# Mutating a minibinder against an ABFB domain-containing protein

The target is the alpha-L-arabinofuranosidase B (ABFB) domain-containing protein of *Aneurinibacillus migulanus*.

Target sequence: MIISLESLNIPGHFISRYNGLFGAINPVPSLAHKRAATFIWTGDWYYGARGMLRDLYNPQWGFRHRNFRLEFTELPDHTTPMQPQLVADSTFELRRGQANWTNPQMVSFLSVNFPNRFIRHRDLQLWVEPAPWDQEPARSDATFIVRQPLAIPIVPPLT

Starting binder sequence: SVEEEVAKLSPGGRKKEIKKTKKHIKLLKKHYKDLEIVLKTVKDAGALAGTPGNKFLKREAKEKQKIIIIKLKRNKKKLKLLQ

In silico complex, binder last:
């Protein structure tokens, strides 16, 4: 499923790859920003499903946590044998938004290997941190609105 | 304990904690009601109530409601001690 993810509490800012190395929330004023804010969710689209957020234009790359920061890096595929730690660090569970359970467009991403830690923003950077559903700003920082993809996949021209 | 937490507070700290505790009780009550809406939506889904996503929502909503009841009891006790 191809998606873009807008911050609940900083409107106009989307989960994005940043400097080729990290996750951030960013505005999307250009096509390049829109491309950096468009991801493939590799799992099923139901609550409790597990998946990865992979880059649309370079799907071998995606998000993992390291030292509780969200990093942008090469992830396992069918050609790399099991790397269980990297698989666990890059796998998230789809949840209803920590800030709003009644709106199905609002979601949070739980780490599968660190219980109670969610993808959240802090200082416009992305982290994997506790986001209790009854505590602001953490619950809102970890809640994202599912949007139609900001960028459409480009089929490479024939050479 | 809740008794020990309250006993440590100055008079100004008590007033601040009363406001905080009232606000938290309101949030817990609202969230409980929102979870009732989620459970009703799943119940009303008929044949779709058995999908993996709806089974997950039902289980998580019920578990969260149990936690909210415990937190409400604790915070209501705290509020009585503060007042």
């Amino acid at each position: 499923m191809i998606i873009s993810l807008e911050s609940l509490n900083i409107p106009g800012h989307f989960i994005s790859r940043y400097n080729g190395l990290f996750g951030a929330i960013n505005p999307v004023p250009s096509l390049a920003h829109k491309r950096a804010a468009t991801f493939i969710w590799t799992g099923d689209w139901y609550y409790g499903a597990r998946g990865m957020l992979r880059d649309l234009y370079n799907p071998q790359w995606g998000f993992r946590h390291r030292n509780f920061r969200l990093e942008f890096t090469e992830l396992p595929d069918h050609t790399t044998p099991m790397q269980p730690q990297l698989v666990a660090d890059s796998t998230f569970e789809l949840r209803r938004g920590q800030a709003n359970w009644t709106n199905p467009q609002m979601v949070s991403f739980l780490s599968v290997n660190f219980p109670n830690r969610f993808i959240r923003h802090r200082d416009l950077q992305l982290w994997v941190e506790p986001a209790p559903w009854d505590q602001e700003p953490a619950r809102s920082d970890a809640t994202f609105i599912v949007r139609q993809p900001l960028a459409i996949p480009i089929v490479p021209p024939l050479t | 304990s809740v008794e020990e937490e309250v006993a440590k507070l100055s008079p100004g700290g008590r007033k601040k904690e009363i406001k905080k505790t009232k606000k938290h009780i309101k949030l817990l009550k609202k969230h409980y009601k929102d979870l009732e809406i989620v459970l009703k939506t799943v119940k009303d889904a008929g044949a779709l109530a058995g999908t993996p996503g709806n089974k997950f929502l039902k289980r998580e909503a019920k578990e969260k409601q149990k936690i909210i009841i415990i937190k409400l009891k604790r915070n209501k006790k705290k509020l009585k001690l503060l007042q």

Nothing here is measured; every structure and every effect on binding is a computed prediction.

## Round 1: L27Q and V38L

With L27Q and V38L, binding is expected to decrease relative to the starting design, our first parent. On binder helix 2, Leu27 rests against the target's Asp134, and Val38 against its Trp101. One becomes polar and the other larger, but the variant cannot be placed reliably, and we cannot tell which does the harm.

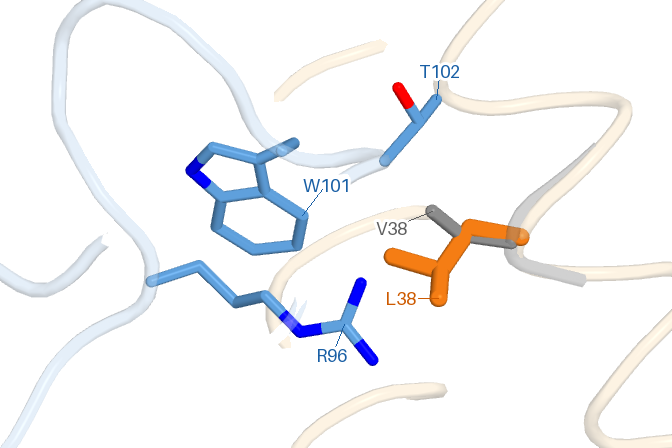
V38L overlaid on the parent's pose near target Arg96, Trp101 and Thr102, with the old side chain gray, the new one orange and target residues blue. Only one of the repeated predictions is pictured each time, with dashes for its possible hydrogen bonds; the text follows the consensus of the predictions, so the two can differ.

## Round 2: I37Y

Checked in silico, I37Y looks like an upgrade. Both side chains at this helix 2 position touch the target's Thr102. The aromatic ring may cover the threonine more fully, though the contacts alone do not explain the gain. Tyr37 is carried forward.

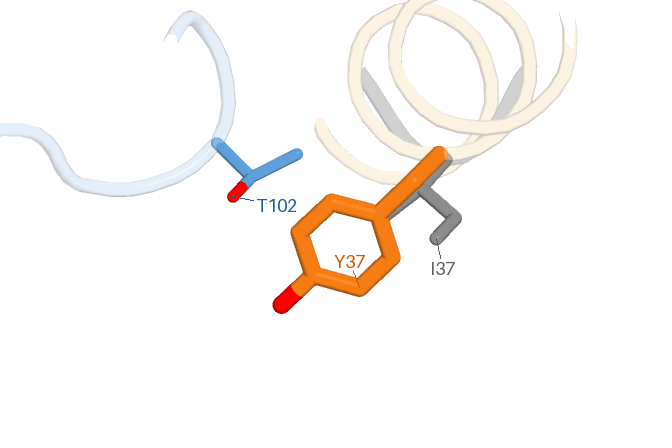
I37Y beside target Thr102.

## Round 3: E60L

The E60L variant should, by prediction, bind far less tightly than the parent. Glu60, on binder helix 3, forms a salt bridge with the target's Arg95. Leucine has no charge to offer the arginine, which may be why no convincing bound arrangement emerges.

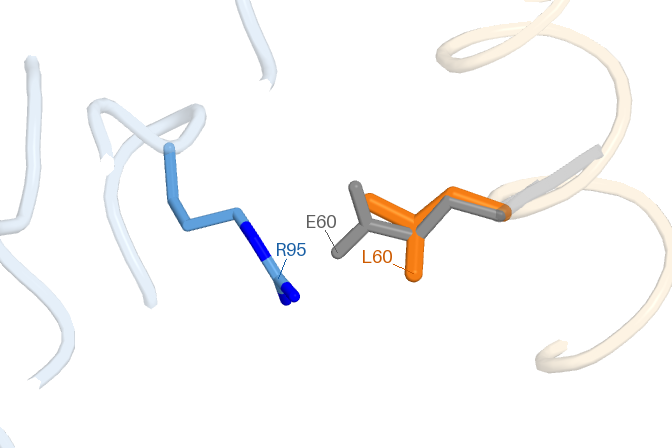
E60L overlaid on the parent's pose, with target Arg95.

## Round 4: H31I and F56I

For H31I with F56I, note that predicted binding goes up sharply. The binder's His31 touches target Trp101 and Trp133 and hydrogen-bonds to Arg139; isoleucine instead lies against Trp133 and Asp134. On helix 3, Phe56 contacts target Tyr47, Gly48 and Arg95, while its smaller replacement keeps only Tyr47.

Binder His24 and Leu28 also gain packing against target Asp134, as does binder Val38 against target Thr102. Replacing the two rings may let the helices settle more snugly, but neither mutation can be credited alone. Both join the parent.

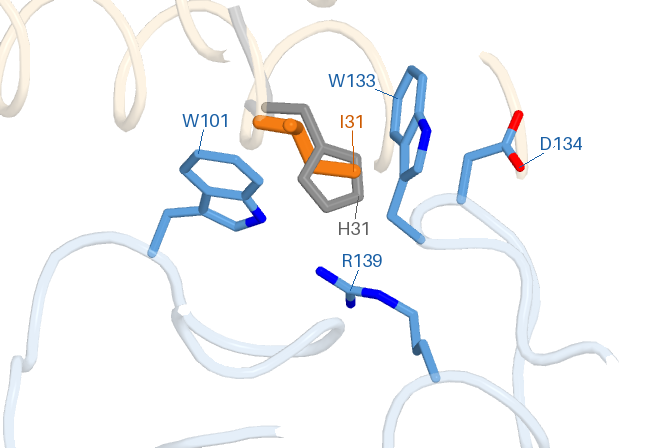
H31I among target Trp101, Trp133, Asp134 and Arg139.

## Round 5: E60V

As for E60V, the binder is predicted to hold the target far more loosely. In this parent, Glu60 lies against target Tyr47 and Trp101; the short, uncharged valine reaches only Trp101. Farther away, binder His24 and Leu27 let go of target Asp134, with the leucine now meeting target Gln135 and Glu136. A change on one helix can apparently unsettle the other.

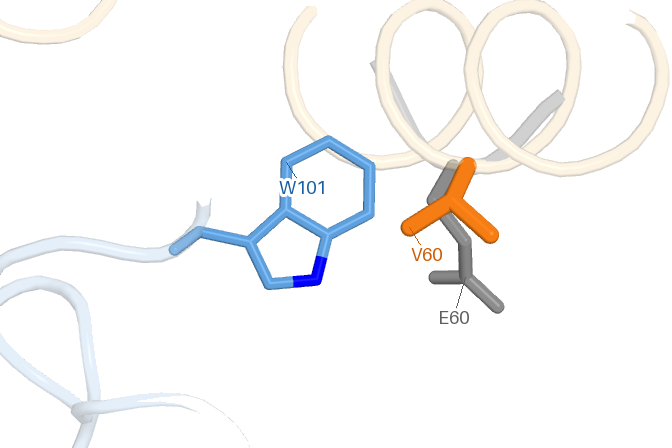
E60V beside target Trp101, with the parent overlaid on the new pose.

## Round 6: I31F and G53A

Once I31F and G53A are made, binding is expected to fall steeply. Phenylalanine adds bulk where binder Ile31 meets target Trp133 and Asp134, and alanine adds a methyl group where Gly53, on helix 3, grazes target Tyr46 and Tyr47. Either could cause crowding, but the modelled complex is too uncertain to say.

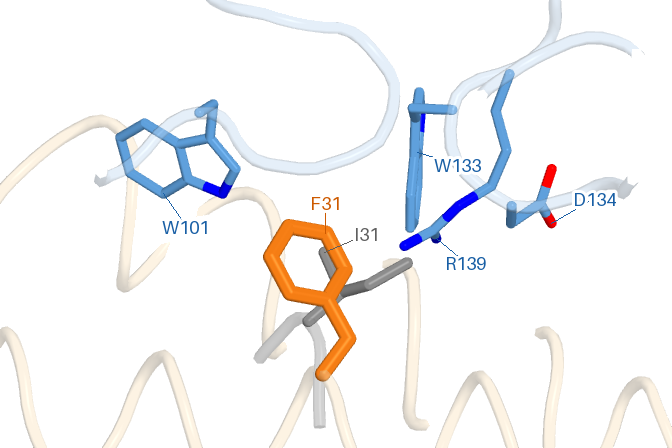
I31F among target Trp101, Trp133, Asp134 and Arg139.

## Round 7: Y37F and K64E

In silico, Y37F with K64E looks like a major downgrade. Binder Tyr37 loses its hydroxyl at a position facing target Thr102, and Lys64, which lies against target Trp101 and Trp133, has its charge reversed. Tryptophan faces generally favor cations over carboxylates, so K64E is a plausible cause. However, it is not tested alone, and the variant has no dependable pose.

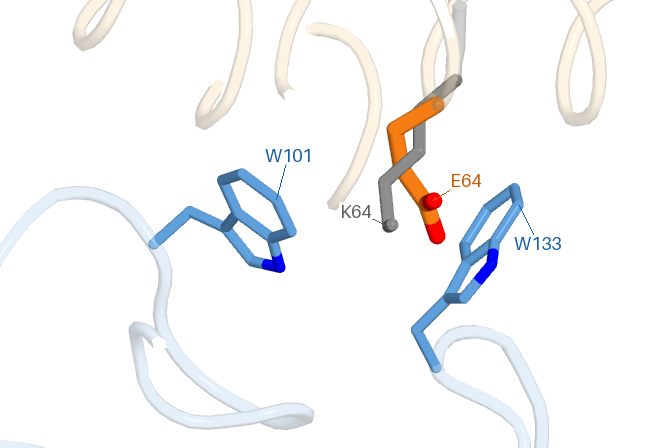
K64E overlaid on the parent's pose, with target Trp101 and Trp133.

## Round 8: L27I

The L27I variant is predicted to bind less tightly than the parent. Binder Leu27 reaches target Asp134 and Arg139. Isoleucine keeps only the aspartate, while binder Ile31 picks up the arginine. Branching nearer the backbone may fit this site, or the helix, less well.

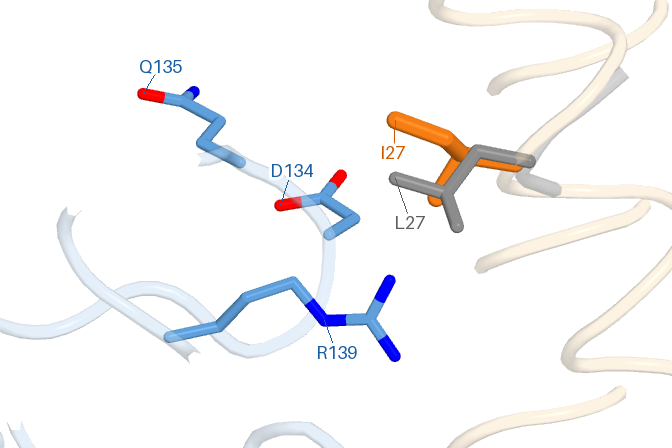
L27I near target Asp134, Gln135 and Arg139.

## Round 9: P52V and E60M

With P52V and E60M, predicted binding drops sharply. Binder Pro52 sits against target Tyr46, whereas valine finds no lasting partner. Methionine at 60 gives up target Tyr47 and Trp101 and only brushes Arg96. The binder shifts, taking His24 and Leu27 off target Asp134 and bringing its Lys30 near target Arg139, where the positive charges probably repel.

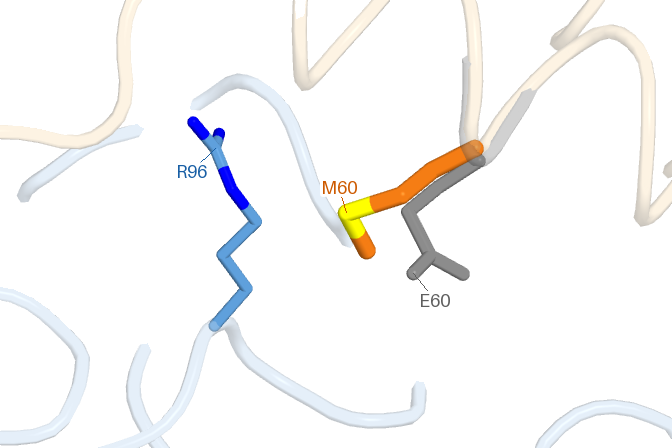
E60M near target Arg96, with the parent overlaid on the new pose.

## Round 10: L28I and P52I

Turning to L28I with P52I, we find much looser predicted binding. In the parent, Leu28 contacts target Asp134 and Pro52 contacts target Tyr46. Both replacements remain nonpolar, suggesting that shape or backbone preference matters, though no trustworthy placement is available to show how.

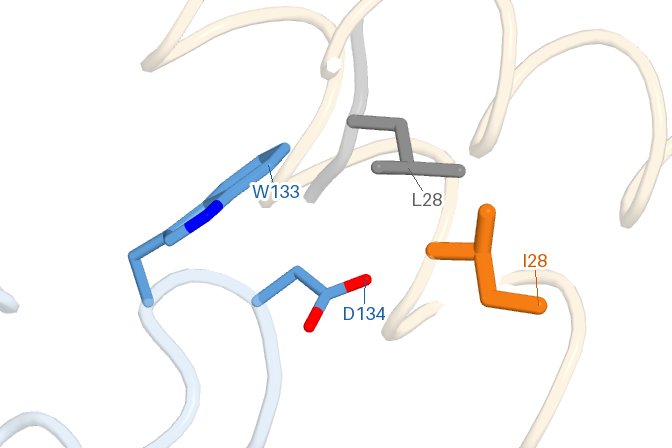
L28I overlaid on the parent's pose, with target Trp133 and Asp134.

## Round 11: D34T and I67V

After D34T and I67V, binding is expected to decrease greatly. Valine at binder position 67 still touches target Trp133. On helix 2, however, threonine loses the contact that Asp34 makes with target Thr102, and binder Tyr37 leaves that residue too. This points toward position 34, without isolating it.

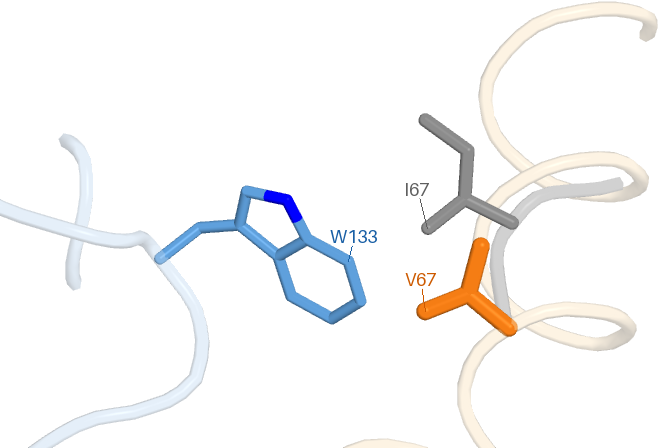
I67V beside target Trp133.

## Round 12: E60A

By computation, E60A looks like a severe downgrade. Alanine retains the contact with target Trp101 but loses Tyr47, and binder His24 and Leu27 again release target Asp134. The resemblance to valine suggests that the trouble lies in removing glutamate, more than in the shape of its replacement.

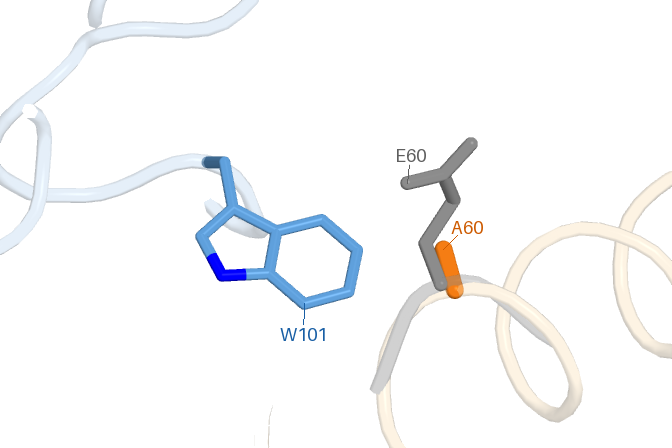
E60A beside target Trp101, with the parent overlaid on the new pose.

## Round 13: V38R and L57W

The variant with V38R and L57W is expected to bind far less tightly than the parent. Binder Leu57 nestles among target Tyr47, Arg96 and Trp101, but tryptophan only skims the last two. Arginine at 38 gains a hydrogen bond to target Thr102 while losing Trp101.

The binder moves, its Leu48 meeting target Trp45 and Tyr46 as its Asp34, Tyr37 and Pro52 lose their partners. The larger side chains seem not to fit the original arrangement.

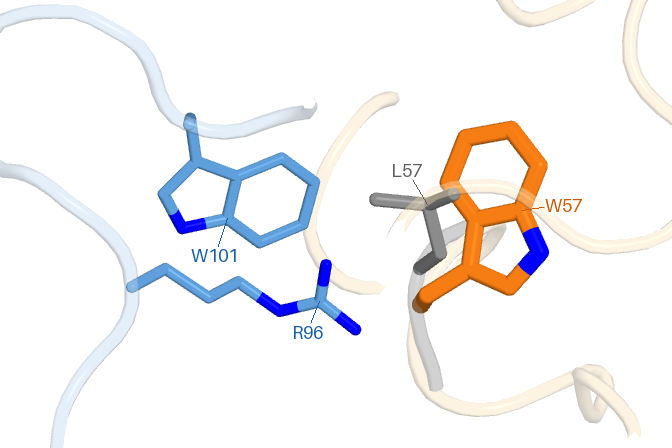
L57W near target Arg96 and Trp101, with the parent overlaid on the new pose.

## Round 14: G53S

For G53S, note that computed binding goes down steeply. Binder Gly53 lies lightly against target Tyr46 and Tyr47, whereas serine just reaches Arg96. Binder His24 and Leu27 lose target Asp134, and binder Lys30 approaches the like charge of target Arg139. Glycine may be valuable because having no side chain permits a close approach.

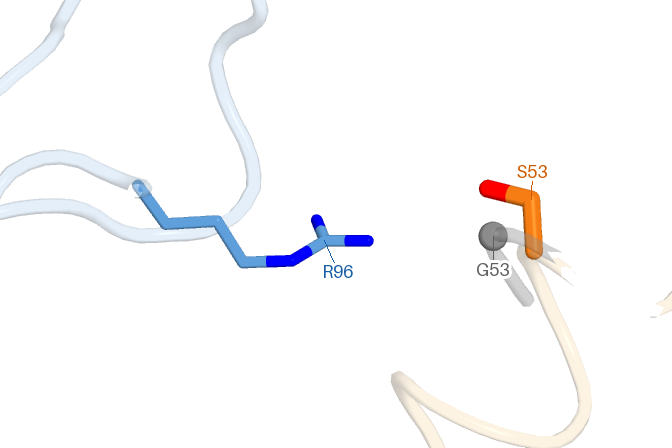
G53S near target Arg96, with the parent overlaid on the new pose.

## Round 15: I67S

As for I67S, the variant is predicted to bind about as well as the parent. Serine gives up most of isoleucine's contact with target Trp133, and binder Leu28 leaves target Asp134. Binder Lys71 comes against the tryptophan, perhaps compensating. The parent keeps Ile67.

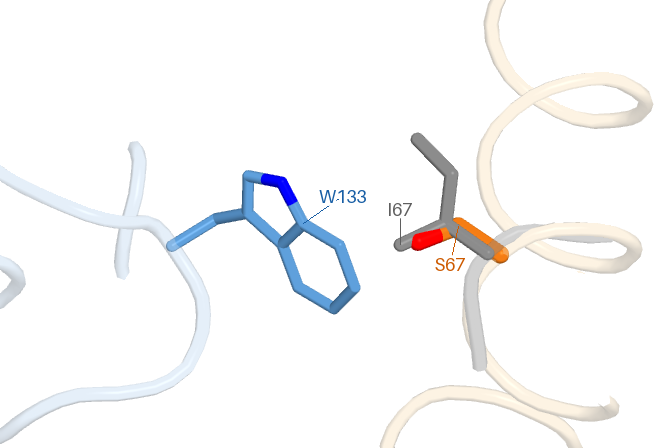
I67S beside target Trp133.

## Round 16: D34N and L57W

Once D34N and L57W are introduced, binding is expected to weaken greatly. The first removes a charge next to target Thr102; the second puts a large ring where leucine fits against target Tyr47, Arg96 and Trp101. The new contacts cannot be modelled with confidence. Both variants containing Trp57 fare poorly, but each carries another mutation.

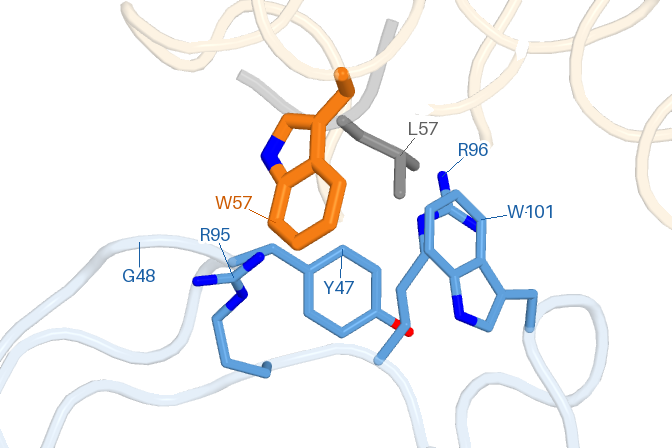
L57W among target Tyr47, Gly48, Arg95, Arg96 and Trp101.

## Round 17: L35A and E60D

Checked in silico, L35A with E60D looks like an improvement. Binder Asp60 keeps glutamate's contacts with target Tyr47 and Trp101, and adds a hydrogen bond to Tyr47 and a salt bridge with Arg95. Alanine at 35 gives up target Trp101, while binder Leu28 and Val38 lose target Asp134 and Thr102, respectively.

The shorter acid plausibly positions its carboxylate better, although the two mutations are not tested separately. Both are carried forward.

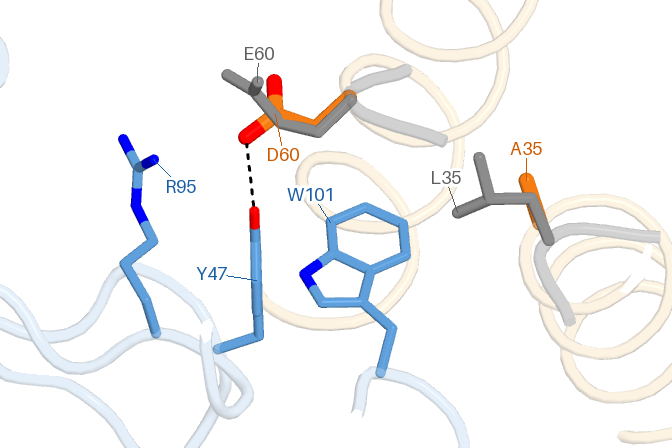
E60D and L35A with target Tyr47, Arg95 and Trp101.

## Round 18: D60N

The D60N variant should, as modelled, bind far less tightly than the parent. Asparagine is nearly the size of aspartate but neutral. It still touches target Trp101, yet loses the Arg95 salt bridge and both the hydrogen bond and the packing with Tyr47. This is our clearest indication that the negative charge itself matters.

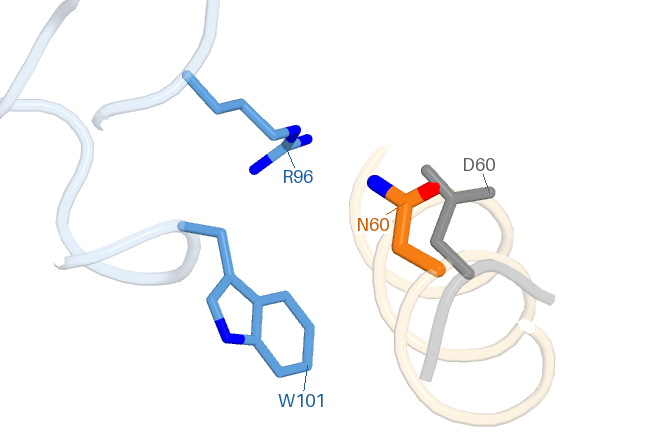
D60N near target Arg96 and Trp101, with the parent overlaid on the new pose.

## The final design and what the target wants

The best design is that of round 17, carrying H31I, L35A, I37Y, F56I and E60D. It is predicted to bind far better than the start, and its interface is modelled with confidence.

Final binder sequence: SVEEEVAKLSPGGRKKEIKKTKKHIKLLKKIYKDAEYVLKTVKDAGALAGTPGNKILKRDAKEKQKIIIIKLKRNKKKLKLLQ

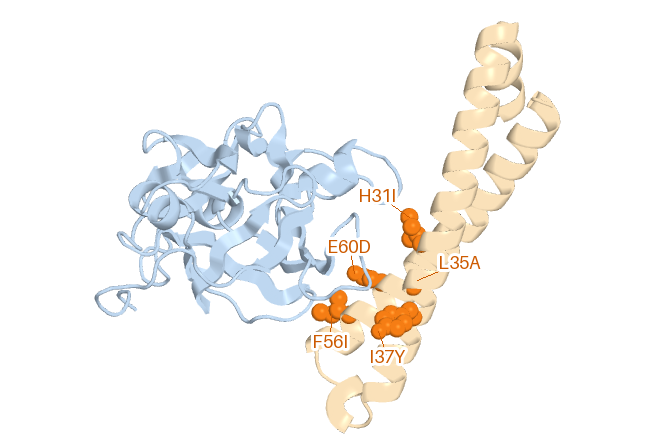
The whole final complex, with the target pale blue, the binder pale orange and side chains that differ from the start as orange spheres.

On binder helix 3, the predictions most clearly favor an acid at position 60, facing target Tyr47, Arg95 and Trp101. The best design uses aspartate, and every neutral replacement tried fares far worse. They also favor glycine at 53, beside target Tyr46 and Tyr47. Paired mutations give less direct support to the surrounding nonpolar Pro52, Ile56 and Leu57, and to Lys64 against target Trp101 and Trp133. Binder Ile68 and Lys71 also meet Trp133, with the lysine salt-bridging target Asp134, but neither is varied. Position 67 tolerates serine.

On helix 2, the predictions favor aliphatic side chains against the target's Trp133 and Asp134 loop: leucine at 27 and, in combination with Ile56, isoleucine at 31. Binder His24 hydrogen-bonds to that aspartate, a link missing from several poor variants. Against target Thr102, tyrosine is preferred to isoleucine at 37, and Asp34 is probably worth keeping.

Above all, the predictions argue against removing the charge at 60 or adding a side chain at 53. More tentatively, they discourage bulky replacements at 31, 38 and 57, and a negative charge at 64.